# Antibody interface review: mannose-6-phosphate isomerase

A methionine on a strand of mannose-6-phosphate isomerase distinguishes this site, offering a nonpolar surface that both chains of an antibody Fv touch. Every structure and outcome here is computed, with nothing measured in a laboratory.

Target: MKNDNFRTALWTGKFLQLTLMSIEDEIGVEMHPNLDQFIRLEQGEGIIMMGDSRDNLNFRRKVRDAYAIIIPAGIWHNLINTGREPIKLYSIYAPPQHPWGTVHETREDAEENH

Starting design: VH: EVQLVESGGGLVQPGGSLRLSCAASGFKFSNYGIHWVRQAPGKGLEWVAGIQIFSGKTYYADSVKGRFTISADTSKNTAYLQMNSLRAEDTAVYYCARNKYTTSSGLEYWGQGTLVTVSS VL: DIQMTQSPSSLSASVGDRVTITCRASQDINFALAWYQQKPGKAPKLLISWADILQSGVPSRFSGSGSGTDFTLTISSLQPEDFATYYCQQFFNYPYTFGQGTKVEIK

The predicted pose of the binder on its target:
């Protein structure tokens, strides 16, 4: 996958959005109340954290390339990079989360733009 | 470039009060947890208090609960530890530290520490 | 609250020795465990996070293992700069808690 941006919205349909991500340190803690999210790791290794509140992410699992993660709507989560290379992944939001054509070059850019 | 700088330590009498400050720079302050960890002379590390700045939730060790209050001022990128009803056993170097990530994790970034001495 | 118990409290070793320090949690903490090194007058330095993930810039002679309640820090060949005090710390639940420390001294 040719993506070095933190997030690139590659395809946005009516019901699904495909994004590519490159994670140097972490996605950052977040929650999506009205969508489910699928993540497939293509490169790297990390830890997925999930829970019922921002400061109570008690579900913690090691993940690596070829792993898939399902994040139900309303679940707080973060993906942490524990390897020496960026995590490369694709994510599917159902329904779409980000504006059509979104590009965030860095995690800081994504935090500024929400 | 992440920096944490403690200040406000000093000598105080038992029963007195003191406020420590932790000035932060080099990161988005509201996204992280800030913690106070203390070390009495010749003793081990003791976690004292933590704040998850985004939510404002605070947590305390049993040894300080009810006497110490952790807080943060996001406009100044500064966390505080208000220490009341100080006792001799509170004598320690107080470090502030930040989680490595925006969620629960090891403490990668530490300040230089500030000494608090509680003595008559 | 989760109690962390380190063993031994201190040890004497020579340069080149293999050193093993253990840490036991009073309940299952999964792999939410960190190891720190501290030298006199300095802040602690994070060596290992998530039980076995070596931090950037930390020499490969350091390794961590374990999950659940039993954890180990190993120094495969002790160097002069490794004489220090080592702490384990759980970050599974608040309050965070440290082990009491293990002082590694020159023999």
């Amino acid at each position: 996958m040719k993506n070095d941006n933190f997030r690139t919205a590659l395809w946005t349909g009516k019901f699904l959005q495909l994004t590519l991500m490159s994670i140097e340190d972490e996605i950052g803690v977040e929650m999506h109340p009205n969508l489910d999210q699928f993540i497939r790791l293509e490169q790297g290794e990390g830890i997925i954290m999930m829970g019922d509140s921002r400061d109570n992410l008690n579900f913690r699992r090691k993940v690596r390339d070829a792993y898939a993660i399902i994040i139900p709507a309303g679940i707080w989560h973060n993906l942490i990079n524990t390897g020496r290379e960026p995590i490369k992944l694709y994510s599917i939001y159902a329904p779409p989360q980000h504006p059509w054509g979104t590009v965030h070059e860095t995690r800081e850019d994504a935090e500024e733009n929400h | 470039e992440v920096q944490l700088v403690e200040s406000g330590g000093g000598l105080v009498q038992p029963g007195g009060s003191l406020r420590l400050s932790c000035a932060a720079s080099g990161f988005k302050f509201s996204n992280y947890g800030i913690h106070w960890v203390r070390q009495a002379p010749g003793k081990g590390l003791e976690w004292v208090a933590g704040i998850q700045i985004f939510s404002g939730k605070t947590y305390y060790a049993d040894s300080v609960k009810g006497r110490f209050t952790i807080s943060a001022d996001t406009s100044k990128n500064t966390a505080y530890l208000q220490m009341n009803s100080l006792r001799a056993e509170d004598t320690a170097v107080y470090y502030c530290a930040r989680n490595k990530y925006t969620t629960s994790s090891g403490l990668e970034y530490w300040g230089q520490g500030t000494l608090v001495t509680v003595s008559s | 609250d989760i109690q962390m118990t380190q063993s031994p409290s201190s040890l004497s070793a020579s340069v080149g020795d293999r050193v093993t320090i253990t840490c036991r949690a009073s309940q299952d903490i999964n792999f939410a465990l960190a190891w720190y090194q501290q030298k006199p007058g300095k802040a602690p330095k994070l060596l290992i996070s998530w039980a076995d993930i070596l931090q950037s810039g930390v020499p490969s002679r350091f390794s961590g293992s374990g999950s659940g309640t039993d954890f180990t820090l190993t120094i495969s060949s002790l160097q002069p700069e490794d004489f220090a005090t080592y702490y384990c710390q759980q970050f599974f639940n608040y309050p965070y808690t440290f082990g009491q420390g293990t002082k590694v001294e020159i023999k």

Numbering runs sequentially along each chain, without an antibody scheme. Binder residues are labelled heavy or light, and all others belong to the target.

Initially, heavy Thr103 in CDR-H3 and light Trp50 in CDR-L2 share that methionine, Met49. CDR-H3 also reaches Glu26 and Asn78, CDR-H2 meets the loop bearing Arg54 and Asp55, and light Phe31 lies across Ile47 and the strand from Arg60 to Lys62. Each candidate is compared with the baseline, the best design so far.

## CDR-H3 and the surrounding loops

Here heavy Phe54 to Tyr, heavy Thr103 to Leu, heavy Ser104 to Ala and light Ile53 to Asn are examined. Predicted binding is greatly diminished, and the baseline stays. Heavy Thr103 normally sits among Val29, Met49 and Leu57 and hydrogen-bonds to Asn78. Leucine is bulkier and lacks the hydroxyl, a plausible liability, but the candidate cannot be placed reliably and no single mutation can be blamed.

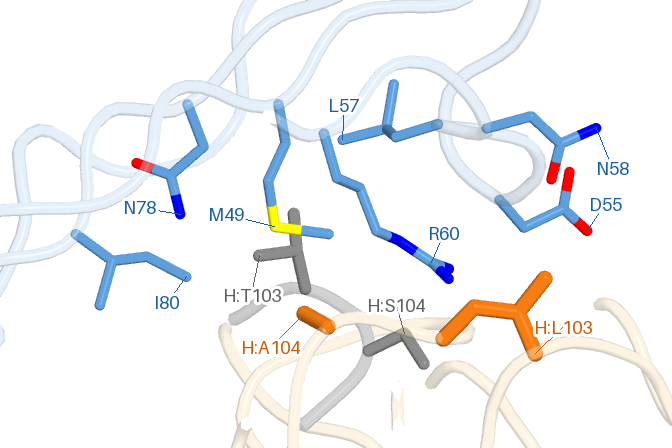
Heavy Thr103 to Leu and heavy Ser104 to Ala are overlaid on the earlier pose near Met49 and Asn78, with old side chains gray, new ones orange and target residues blue. Each close-up shows one of several predicted models, with close polar atoms joined by dashes; only those that persist from model to model count as bonds in the text.

Were the binder to take on light Ile53 to Val and light Gln55 to Glu, the predicted result would be improved binding. The smaller valine still rests against Thr82. The glutamate only grazes Arg84, as the glutamine does, though their opposite charges may help. Both mutations enter the baseline, despite heavy Thr102 losing its hydrogen bond to Asn78.

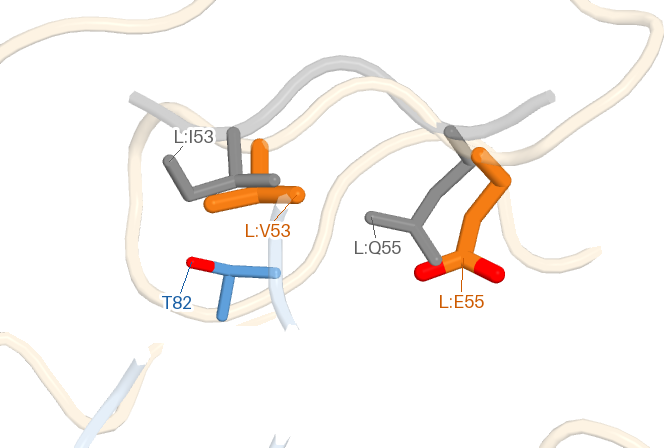
Light Ile53 to Val and light Gln55 to Glu are shown with Thr82.

Looking at heavy Ser55 to Trp, heavy Tyr101 to Arg, light Asn30 to Trp and light Phe92 to Glu, the computed verdict is strongly unfavorable. In the baseline, which stands, heavy Ser55 hydrogen-bonds to Asp55, heavy Tyr101 lies against Glu26 and Ile80, and light Phe92 leans on Arg60. Two added tryptophans might crowd the interface, but the new arrangement is too uncertain to tell.

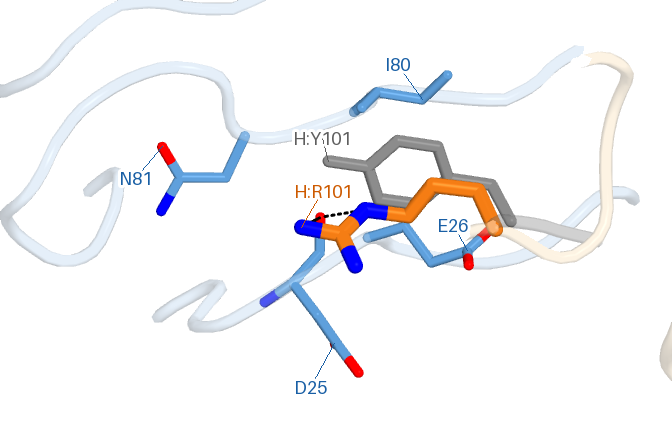
Heavy Tyr101 to Arg is shown with Asp25, Glu26, Ile80 and Asn81.

For heavy Phe54 to Tyr, heavy Tyr101 to His, heavy Ser104 to Asp and light Phe92 to Tyr, the predicted effect on binding is neutral. The histidine keeps the packing on Glu26 and Ile80, and trades a hydrogen bond to the Asn81 backbone for one to Glu26. Heavy Asp104 gives up the serine's bond to Arg60. Gains and losses may cancel, and nothing carries forward.

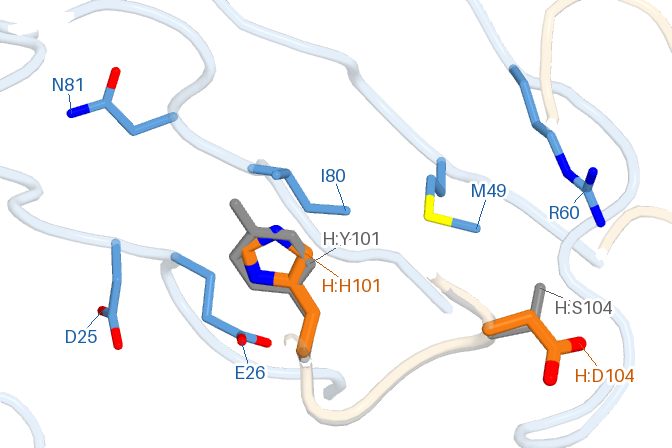
Heavy Tyr101 to His and heavy Ser104 to Asp appear with Glu26, Met49, Arg60 and Ile80.

## The Asp55 loop and the Arg60 strand

Through heavy Lys57 to Thr and light Ala32 to Val the binder is modified, and its predicted affinity rises. The threonine replaces a salt bridge to Asp55 with a hydrogen bond, while the valine packs against Arg60, which alanine scarcely reaches. A closer fit at either spot could explain the gain. Both join the baseline.

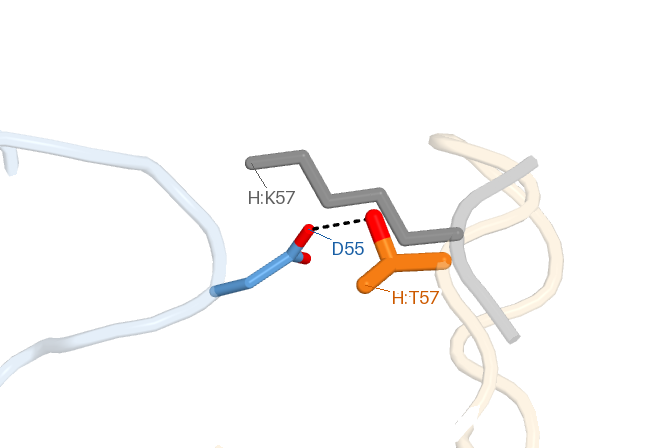
Heavy Lys57 to Thr is shown beside Asp55.

Here light Phe31 to Met and light Trp50 to Leu are examined. Modelled binding is sharply diminished, so neither is kept. Light Met31 loses the ring's contacts with Arg61 and Lys62, and light Leu50 no longer reaches Ile80. CDR-H3 also loses contacts with Asp25, Met49 and Asn81. Despite new hydrogen bonds elsewhere, the interface seems to depend on the broad face of one or both aromatics.

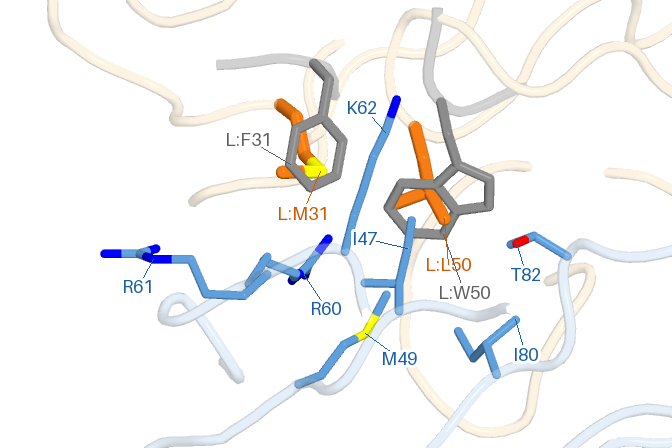
Light Phe31 to Met and light Trp50 to Leu appear with Ile47, Met49, Arg60, Lys62 and Ile80.

Were the binder to adopt light Asp52 to Asn and light Phe92 to Ile, little change in binding would be expected. The salt bridge from light Asp52 to Lys62 disappears, as do light Phe92's packing and backbone hydrogen bond with Arg60. These contacts appear dispensable in this setting. The baseline is unchanged.

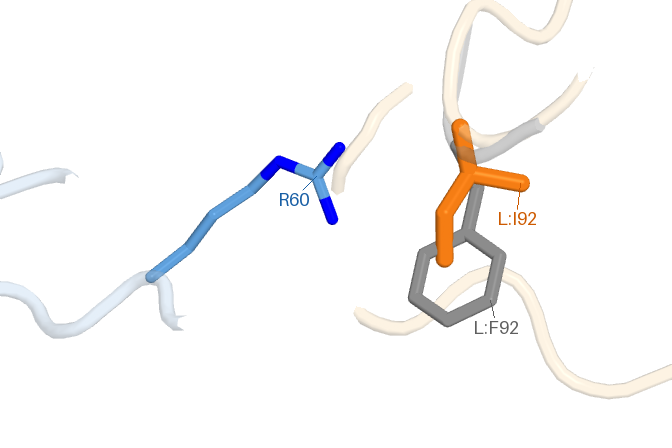
Light Phe92 to Ile is shown beside Arg60.

## CDR-H3 and CDR-L3

Looking at heavy Gly106 to Ala, the predicted binding verdict is favorable, and the mutation is kept. Neither residue touches the target consistently, so direct contact cannot explain it. Alanine may restrict the loop's flexibility and shift its neighbours. Light Trp50 gains a backbone hydrogen bond to Lys62, while heavy Tyr101 leaves Asp25 and heavy Thr102 loses its bond to Val29.

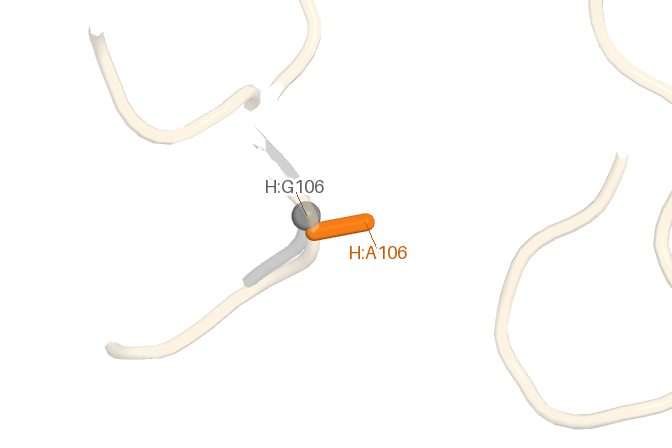
Heavy Gly106 to Ala is shown with no target residue near enough to draw.

For light Phe92 to Tyr, the computed effect is neutral, and the baseline stays. Both rings rest on Arg60, and the hydrogen bond comes from the binder's backbone, so the added hydroxyl apparently contributes little.

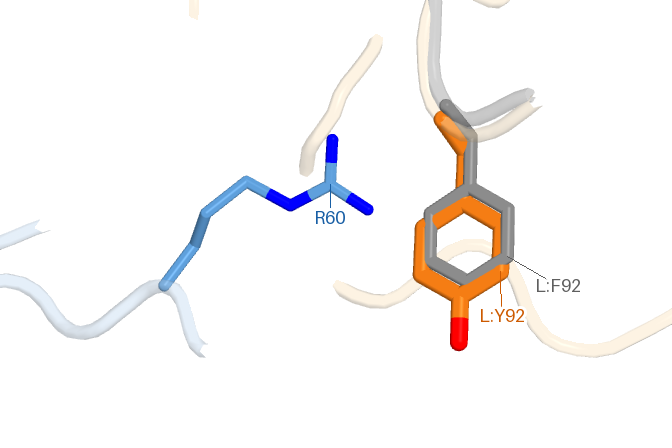
Light Phe92 to Tyr is shown beside Arg60.

With heavy Tyr32 to His, heavy Thr103 to Val, heavy Ser104 to Leu and light Ser56 to Asp, predicted affinity falls. Valine resembles threonine in shape but has no hydroxyl, and the contacts with Asn78 and Val29 vanish. Light Phe31 also slips off Ile47. These losses may outweigh a new salt bridge between light Asp56 and Arg84. The candidate is dropped.

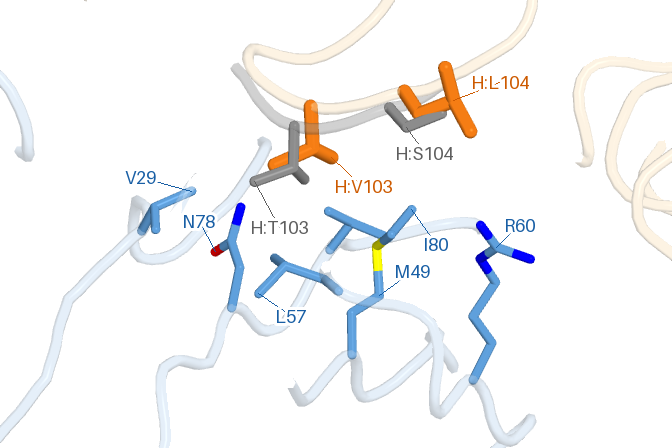
Heavy Thr103 to Val and heavy Ser104 to Leu appear with Val29, Met49, Leu57 and Asn78.

## The Arg54 loop and the Met49 surface

Here heavy Phe54 to Tyr is examined alone. Predicted binding is essentially unaffected, and the baseline holds. Either ring lies against Arg54, suggesting that the hydroxyl neither helps nor hinders.

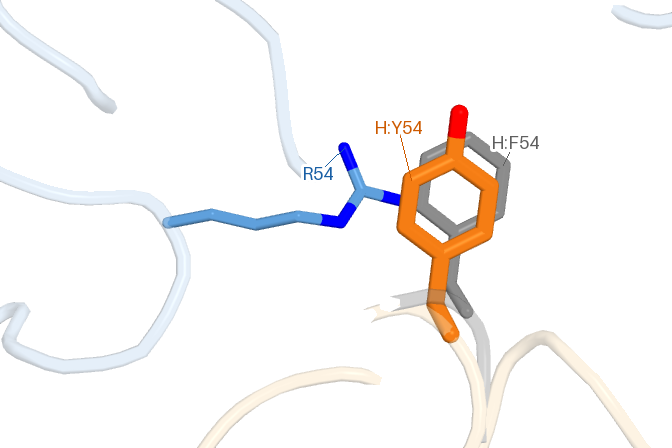
Heavy Phe54 to Tyr is shown beside Arg54.

Were the binder to take on light Trp50 to Phe, light Leu54 to Val, light Phe91 to Ile and light Phe92 to Leu, weaker binding would be predicted. Light Phe50 picks up Thr82 but loses Met49 and the backbone bond to Lys62. The backbone bond to Arg60 moves from light position 92 to 91. The smaller ring may cover the nonpolar patch less well, though its effect is not isolated. None of these is retained.

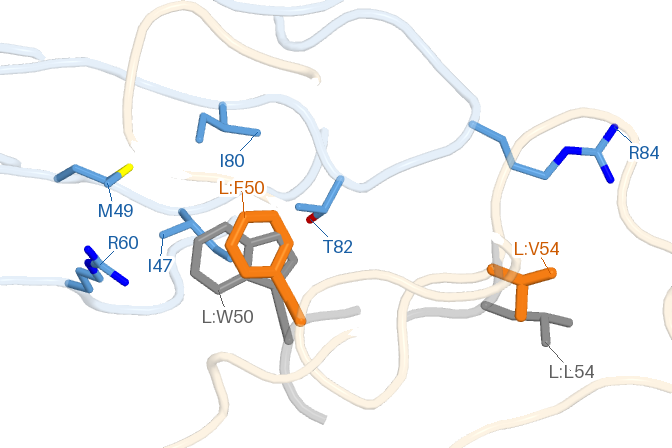
Light Trp50 to Phe and light Leu54 to Val appear with Ile47, Met49, Thr82 and Arg84.

Looking at heavy Gln52 to His, heavy Phe54 to Tyr, heavy Thr103 to Ser and heavy Ser104 to Asp, the modelled verdict is favorable. Heavy His52 adds a hydrogen bond to Asp55, heavy Thr57 now packs there too, and heavy Thr102 gains a backbone bond to Arg54. Heavy Ser103 releases Val29 and Leu57 but keeps Met49 and the Asn78 hydrogen bond. Closer engagement of the Asp55 loop may account for the gain, and all four enter the baseline.

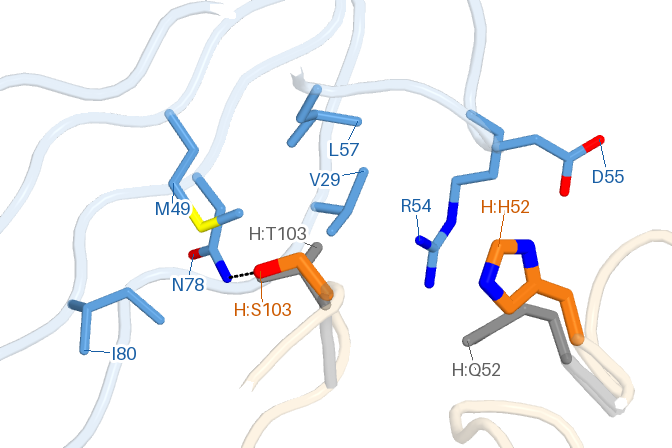
Heavy Thr103 to Ser and heavy Gln52 to His appear with Met49, Arg54, Asp55 and Asn78.

For heavy Asn31 to Gln and heavy Ser103 to Asp, the predicted effect is strongly unfavorable, and neither is kept. The glutamine gains a hydrogen bond to Glu111, but the aspartate loses the one to Asn78 and sits against Val29 and Met49. Placing a charge among nonpolar side chains is the likelier cost.

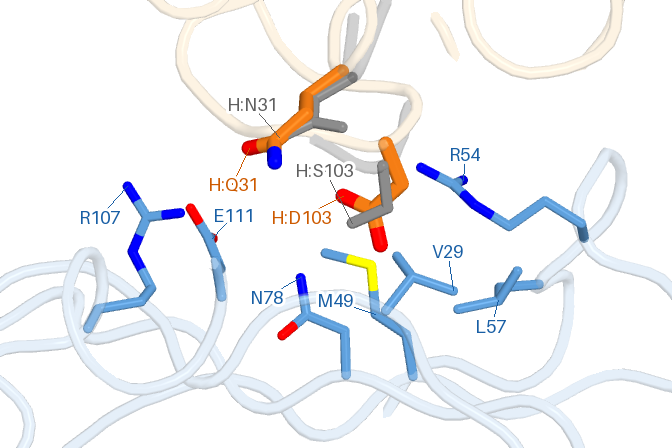
Heavy Ser103 to Asp and heavy Asn31 to Gln appear with Val29, Met49, Asn78 and Glu111.

## The whole interface

The best design overall is the baseline that introduces heavy His52, Tyr54, Ser103 and Asp104, alongside heavy Thr57 and Ala106 and light Val32, Val53 and Glu55. Its interface is confidently modelled, and its predicted binding is far better than the starting design's.

Final design: VH: EVQLVESGGGLVQPGGSLRLSCAASGFKFSNYGIHWVRQAPGKGLEWVAGIHIYSGTTYYADSVKGRFTISADTSKNTAYLQMNSLRAEDTAVYYCARNKYTSDSALEYWGQGTLVTVSS VL: DIQMTQSPSSLSASVGDRVTITCRASQDINFVLAWYQQKPGKAPKLLISWADVLESGVPSRFSGSGSGTDFTLTISSLQPEDFATYYCQQFFNYPYTFGQGTKVEIK

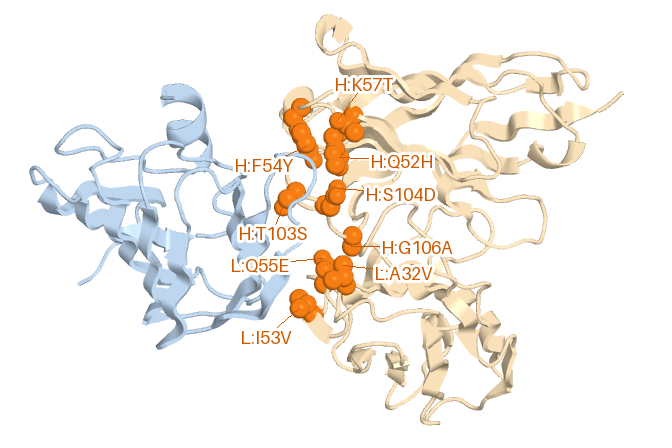
The final complex shows the target in pale blue, the binder in pale orange and side chains that differ from the start as orange spheres.

The predictions favor broad aromatics, light Phe31 and light Trp50, over Ile47, Met49 and the Arg60 strand, with light Val32 alongside. In CDR-H3, they favor a ring at heavy 101 against Ile80, heavy Thr102 bonded to Glu26, and a small hydroxyl side chain at heavy 103 facing Asn78. Alanine at heavy 106 is the only gain traced to a single mutation. Asp55 appears to suit hydrogen-bonding partners at heavy 52, 55 and 57, while Arg54 accepts phenylalanine or tyrosine at heavy 54. Light 52 and 92 allow some latitude.

The predictions argue against aliphatic or acidic side chains at heavy 103 and against shrinking light Trp50, although both cautions rest on candidates with several mutations.